# Nanobody designs against a Fis family transcriptional regulator

The target was a Fis family transcriptional regulator from Gammaproteobacteria.

Target sequence: MRKTDKKIDKQICEVLTDVCEAALTKNSGFQWLTHLVNYSSFPRSLKVICIFDTNENLENFKTNNGHLEFNATIQKALAGIGISINNAQISYDTEENCDKANGGKWAARFANITA

Starting nanobody: EVQLVESGGGLVQPGGSLRLSCAASGRTFSDNIMAWYRQAPGKGRELVAGIDSDGVTLYADSVKGRFTISRDNAKNTLYLQMNSLRPEDTAVYYCAATDDAVALSAMVNEKRPAYWGQGTLVTVSS

In silico complex, binder last:
Amino acid sequence: MRKTDKKIDKQICEVLTDVCEAALTKNSGFQWLTHLVNYSSFPRSLKVICIFDTNENLENFKTNNGHLEFNATIQKALAGIGISINNAQISYDTEENCDKANGGKWAARFANITA
Amino acid sequence: EVQLVESGGGLVQPGGSLRLSCAASGRTFSDNIMAWYRQAPGKGRELVAGIDSDGVTLYADSVKGRFTISRDNAKNTLYLQMNSLRPEDTAVYYCAATDDAVALSAMVNEKRPAYWGQGTLVTVSS
Repeated sequence: MRKTDKKIDKQICEVLTDVCEAALTKNSGFQWLTHLVNYSSFPRSLKVICIFDTNENLENFKTNNGHLEFNATIQKALAGIGISINNAQISYDTEENCDKANGGKWAARFANITA
Repeated sequence: EVQLVESGGGLVQPGGSLRLSCAASGRTFSDNIMAWYRQAPGKGRELVAGIDSDGVTLYADSVKGRFTISRDNAKNTLYLQMNSLRPEDTAVYYCAATDDAVALSAMVNEKRPAYWGQGTLVTVSS
């Protein structure tokens, strides 16, 4: 990874850490989030993946339009460091699905999502 | 399996310094995200600092500018240099690691690490 990519990645990590901390105290069932990126095609390749514990809790969150608000929070936070992403670059998943399909191994699950 | 062993804790006066070490064994150290957490009496465990396989670092706001995380992949060792220590830094400090391909931001959730050390006590008191 190039020096300039490391600097950008650090900025993204810092911004998304604040979002993650707030979400942990605010959103029932929320567990963590991460980003995946290929800096050769940045920022189009940037993906933010938000993880809930169960499919039921994620569905409840979506039913209340929580994901629309959360997407906007992520987009605003990244815009604060000059990075613009659209809704298609934010996705949701669950520990339940990773457990069932991948034995709880997130590296294996994320390998199906080209970064 | 990864085994993590912390050392370097102790009693130190406010304004003092300590360096914590975490020796890792059993698995490829260089591919892991490593982190330091701490737990004060009666409180939950919180992230102090993290470092990924590329050397990108992240710090809790409460320790920025005072603490430095580093790793020596040749020695399979993680370090935490703690300067300008305050009584509020008194806690058991834990070394942690994950073998997931996740970003450092995920480490604020203390359930993310797969491997934990037994902890080392740091007491900051006059």

Every structure here, and every gain, loss or lack of change, is a computational estimate, with nothing measured.

## CDR2 and CDR3 along the target's first helix

The first design changed the binder's Leu58 to Tyr (numbering is sequential along each chain). This CDR2 leucine had rested against target Glu14 and Thr17. The calculation was indifferent, so the starting nanobody remained the parent, the best design so far. Tyrosine kept only the Thr17 contact, and its ring apparently offered no advantage.

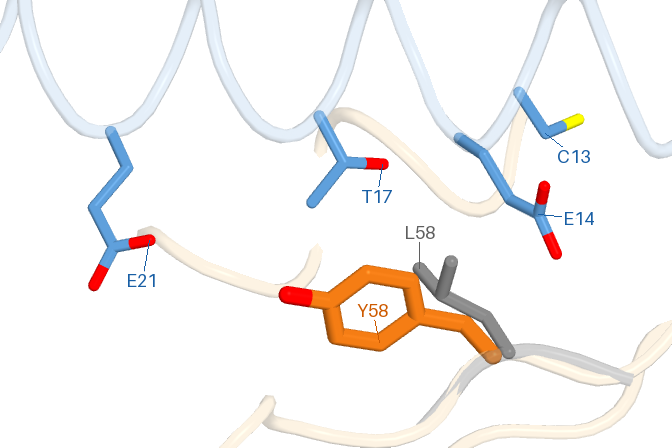
Leu58 to Tyr, with the old side chain gray, the new one orange and target Cys13, Glu14, Thr17 and Glu21 blue. Each close-up shows one of several predicted models, with close polar atoms joined by dashes; the discussion ignores those that don't recur across predictions.

Next, Val56 to Asp in CDR2 was paired with Val108 to Asn in CDR3. Val56 had touched target Lys10, while Val108 had covered target Thr17, Cys20, Glu21 and Leu24. The predicted loss was large, and the binder could not be placed reliably. Burying polar groups where valines had sat may have been costly, though either mutation could have been responsible.

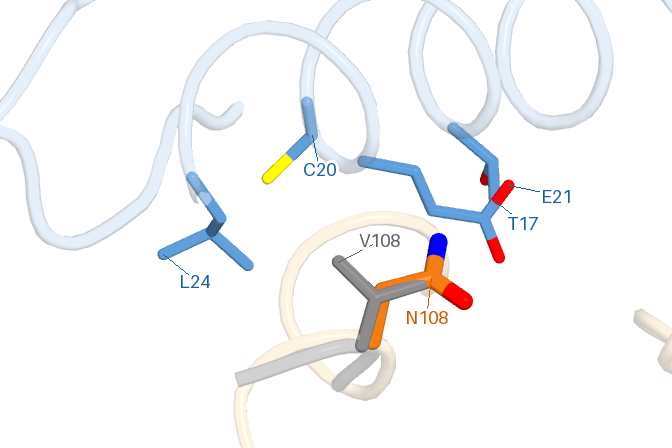
Val108 to Asn, overlaid on the parent's pose beside target Thr17, Cys20, Glu21 and Leu24.

## CDR3 around the target's strand and neighboring helices

Ala103 to Leu enlarged a CDR3 residue that had lain against target Thr34 and hydrogen-bonded to it through the binder's backbone. The calculation strongly disfavored it. No dependable pose emerged, plausibly because leucine could not fit where the loop approached the strand so closely.

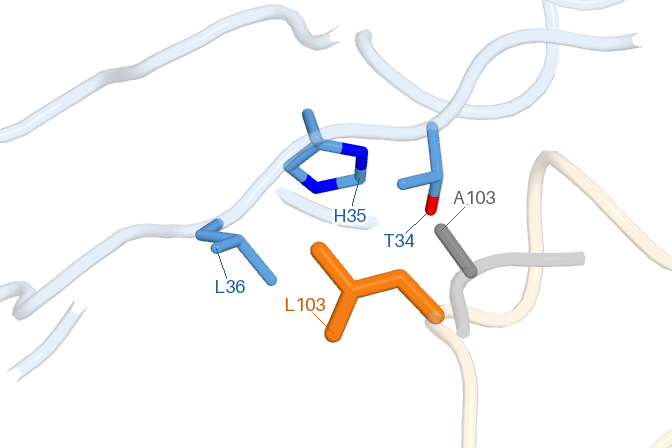
Ala103 to Leu, with target Thr34, His35 and Leu36.

Met107 to Leu altered a CDR3 residue with no consistent target contact. It brought a predicted gain, and this design became the parent. Leucine made no lasting contact either, so the interface did not explain the result.

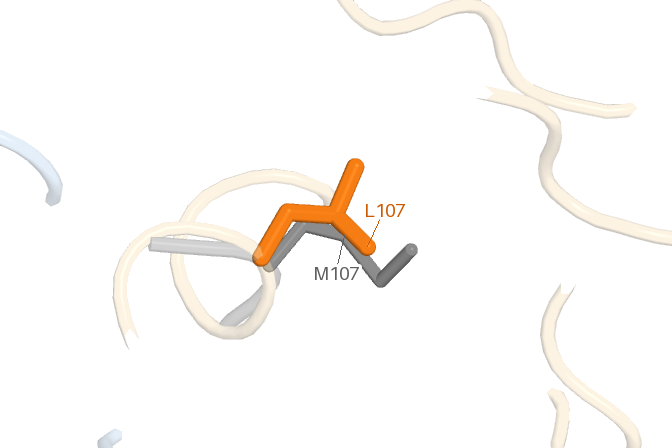
Met107 to Leu, with no target residue near enough to draw.

Leu104 to Met and Val108 to Trp came together in CDR3. Leu104 had only grazed target Cys13, whereas Val108 in this parent had met target Thr17, Glu21 and Leu24. A large predicted loss followed, leaving the binding geometry uncertain. Tryptophan may have been too bulky against the helix, but its effect was not separated from methionine's.

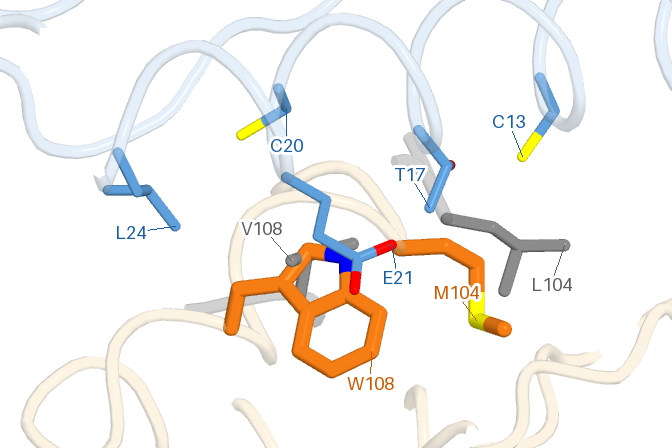
Val108 to Trp and Leu104 to Met, with target Cys13, Thr17, Cys20, Glu21 and Leu24.

Ser105 to Val replaced a CDR3 serine that had touched target Leu16 and Thr17 and hydrogen-bonded to the backbone of target Leu33. The design was disfavored by the calculation. Valine contacted all three residues but had no hydroxyl for that bond. Binder Ala103 also stopped packing against target Thr34, and Val108 traded target Leu24 for Cys20, suggesting that this version of the loop accommodated valine awkwardly.

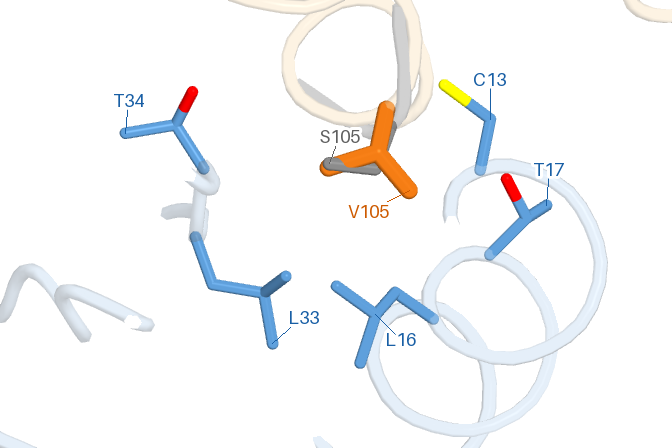
Ser105 to Val, with target Cys13, Leu16, Thr17, Leu33 and Thr34.

Asp100 to Tyr changed a CDR3 residue that had skimmed the target from Gly104 to Ala107. The result was a predicted loss. Tyrosine did settle against target Trp106 and Ala107, so the contacts gave no clear reason: added packing does not guarantee a predicted gain.

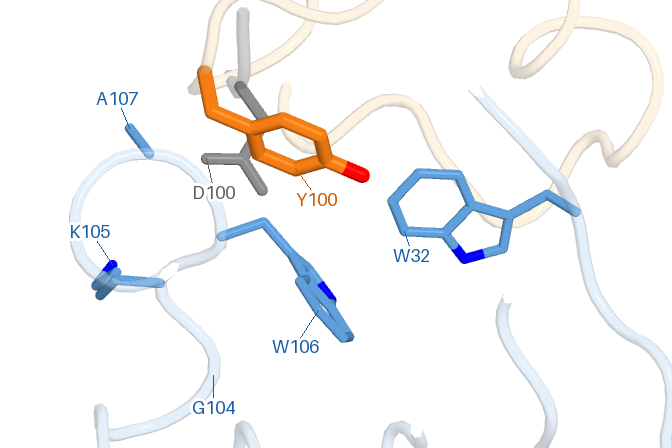
Asp100 to Tyr, with target Trp32 and Gly104 through Ala107.

Ala103 to Gly removed the methyl group from a residue that, in this parent, had touched target Thr34 and His35 and made a backbone hydrogen bond to Thr34. The calculation favored it, and it was carried forward with Leu107. Glycine scarcely met Thr34, but binder Val102 took over the backbone bond and reached target Trp106. Binder Ser105 left target Leu16 and Leu33 and bonded to the backbone of target Cys13. Given the leucine result, a smaller, more flexible residue probably let the loop seat itself more comfortably.

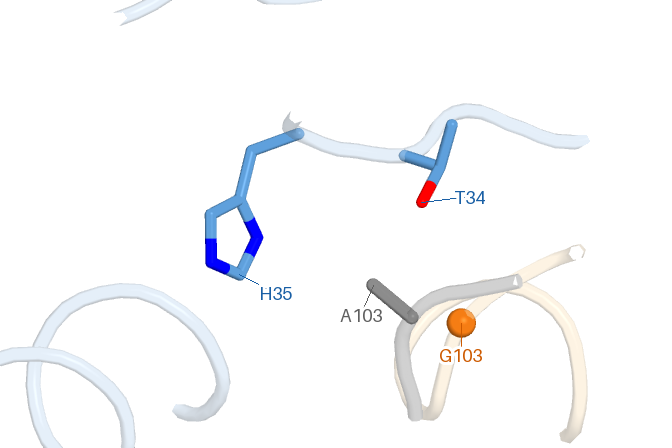
Ala103 to Gly, with target Thr34 and His35.

The next design combined Ser53 to Thr in CDR2 with Ser105 to Val. Ser53 had lacked a stable target contact, while Ser105 now lay against target Thr17 and hydrogen-bonded to it and to the Cys13 backbone. The pair gave a predicted gain, and both mutations entered the parent.

Thr53 still made no steady contact, but Val105 nestled among target Cys13, Leu16, Cys20 and Leu33, a nonpolar patch spanning helix and strand. Target Thr17 gained a contact with binder Val108 and lost one with Leu58. Gly103 may have allowed valine a fit that was unavailable earlier, although a contribution from Thr53 could not be excluded.

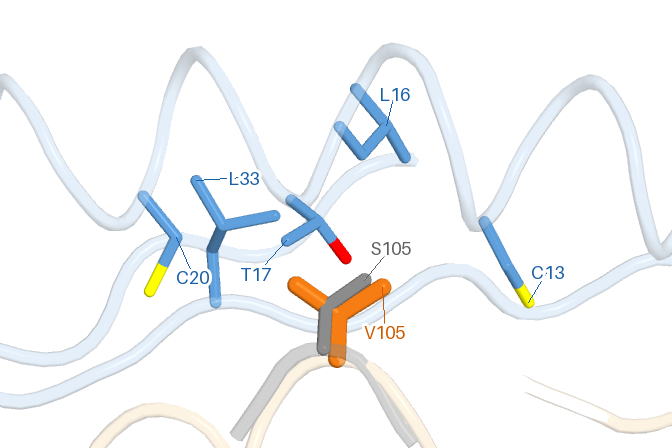
Ser105 to Val, with target Cys13, Leu16, Thr17, Cys20 and Leu33.

Val105 to Met and Ala106 to Met lengthened both the residue in that patch and its neighbor, which had leaned on target Trp32. This design was disfavored by the calculation. Met105 touched target Leu16, Leu33 and Thr34, and Met106 stayed on Trp32, but the binder shifted. It gained hydrogen bonds to target Lys105 and Trp106, while its Asp54 lost hold of target Met1 and Lys6. The added bulk may have forced the move.

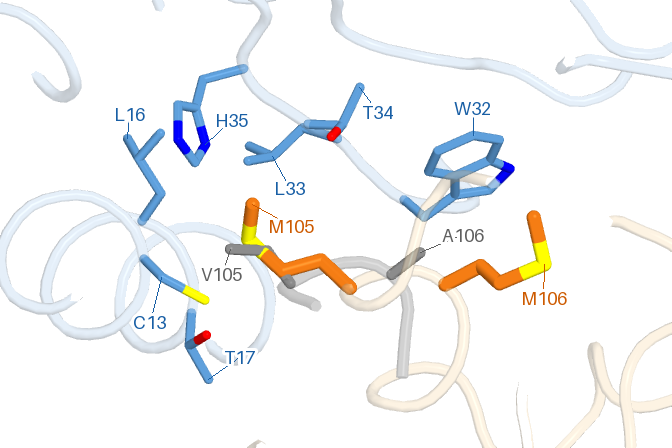
Val105 to Met and Ala106 to Met, with target Leu16, Trp32, Leu33 and Thr34.

## The target's N-terminal end and the nonpolar patch

Val56 to Gln in CDR2 accompanied Asn109 to Ser in CDR3. Val56 had lain against target Lys6 and Lys10, and Asn109 had hydrogen-bonded to the backbone of target Gln31. Together the mutations produced a predicted loss. Ser109 preserved its bond, and Gln56 kept Lys10 while bonding to target Asp9, but binder Asp54 let go of target Met1 and Lys6. Disturbance of CDR2 was a plausible cause, though neither mutation was tested alone.

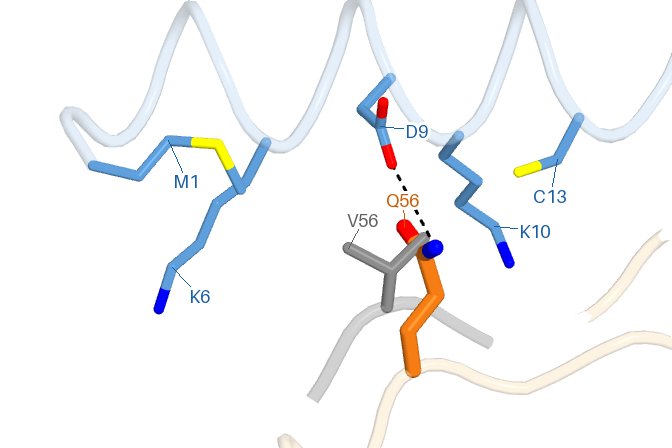
Val56 to Gln, with target Met1, Lys6, Asp9 and Lys10.

Val105 to Ala trimmed the side chain lodged among target Cys13, Leu16, Cys20 and Leu33. The calculation disfavored the change. Alanine touched only target Thr17 and was probably too short to fill the patch.

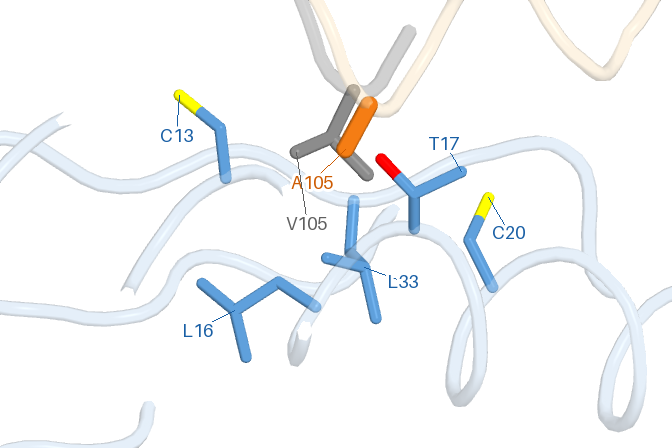
Val105 to Ala, with target Cys13, Leu16, Thr17, Cys20 and Leu33.

Val105 to Gln offered the same patch a longer, polar side chain. This too was a predicted loss. Glutamine contacted target Cys13, Leu16, Thr17 and Leu33 and hydrogen-bonded to His35, but missed Cys20, and binder Val108 came off Thr17. The new bond perhaps failed to repay the cost of taking an amide out of water.

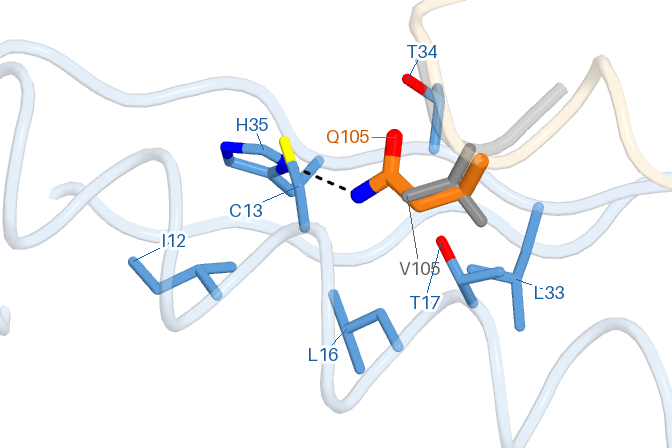
Val105 to Gln, with target Cys13, Leu16, Thr17, Leu33 and His35.

Val56 to Thr and Thr57 to Val swapped two similarly shaped CDR2 residues. Val56 had touched target Lys6 and Lys10, and Thr57 had hydrogen-bonded to Lys10 through both backbone and side chain. The swap was disfavored by the calculation. Thr56 merely brushed target Asp9, Val57 hardly reached Lys10, and binder Asp54 again lost its contacts. A new salt bridge from binder Lys64 to target Glu14 and contacts from Asp100 to target Trp106 apparently did not compensate. The placement of the hydroxyl likely mattered here.

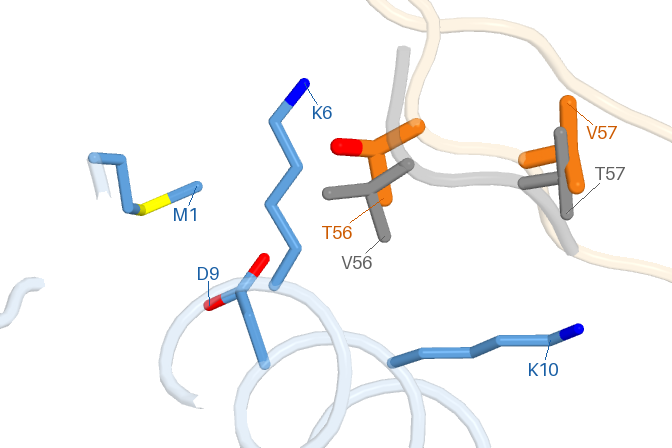
Val56 to Thr and Thr57 to Val, with target Met1, Lys6, Asp9 and Lys10.

## The flanks of the interface

Leu58 to Ile moved the branch point of a CDR2 side chain that by now rested on target Cys13 and Glu14. The prediction was essentially unchanged, and the parent stayed. Isoleucine only grazed target Cys13 and Thr17, suggesting, as tyrosine had, that exact packing here mattered little.

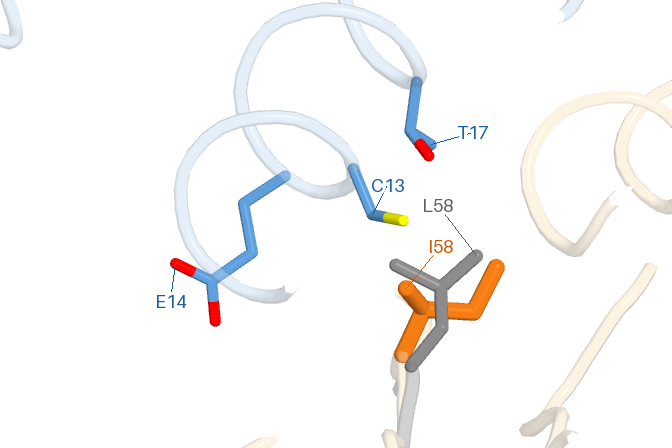
Leu58 to Ile, with target Cys13, Glu14 and Thr17.

Asn109 to Gln extended the CDR3 amide that had bonded to the backbone of target Gln31. The calculation neither favored nor disfavored it, so asparagine was retained. Glutamine kept the bond and also packed against Gln31, so the position seemed to tolerate extra length.

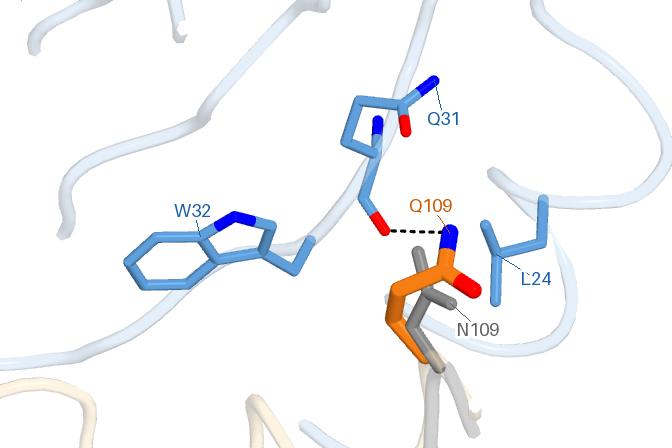
Asn109 to Gln, with target Leu24, Gln31 and Trp32.

Asp99 to Glu lengthened a CDR3 residue that had made only glancing contact with target Ala107. The predicted effect was neutral, and the mutation was not kept. Glutamate hydrogen-bonded to the backbones of target Trp106 and Ala107 and lay against Trp106, but the cost of ordering a longer side chain may have offset those contacts.

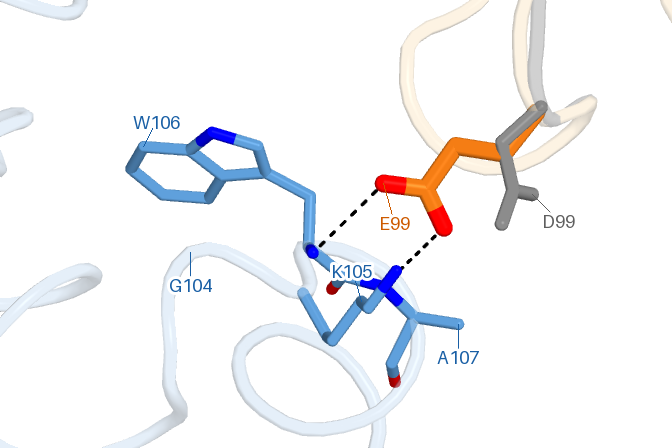
Asp99 to Glu, with target Gly104, Lys105, Trp106 and Ala107.

## The whole interface

The best design carried Ser53 to Thr, Ala103 to Gly, Ser105 to Val and Met107 to Leu. It showed a large predicted gain over the start, with a confidently modelled interface.

Final nanobody: EVQLVESGGGLVQPGGSLRLSCAASGRTFSDNIMAWYRQAPGKGRELVAGIDTDGVTLYADSVKGRFTISRDNAKNTLYLQMNSLRPEDTAVYYCAATDDAVGLVALVNEKRPAYWGQGTLVTVSS

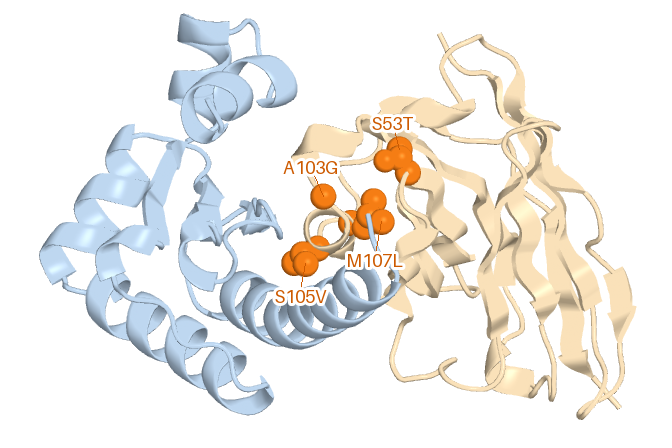
The final complex, with the target pale blue, the binder pale orange and side chains that differ from the start as orange spheres.

The predictions favored a binder whose CDR3 fitted closely between the target's first helix and its strand. That meant glycine at binder position 103, a backbone bond from Val102 to target Thr34 and, in the presence of Gly103 and Thr53, a compact nonpolar Val105 among target Cys13, Leu16, Cys20 and Leu33. Binder Val108 covered the helix, Asn109 supplied a hydrogen bond to target Gln31, and Val102, Ala106 and Arg112 gathered around target Trp32, with the arginine also forming a salt bridge to target Glu95. Leucine was preferred at binder position 107 without an evident contact.

In CDR2, the calculation favored keeping nonpolar Val56 and hydrogen-bonding Thr57 against target Lys10, with Asp54 on target Met1 and Lys6. Binder positions 58, 99 and 109 tolerated the single mutations tried.

The predictions argued against bulk at binder position 103, tyrosine at 100, and shrinking or lengthening Val105. Less certainly, because the evidence came from paired mutations, they also argued against polar residues at 56 and polar or very large ones at 108.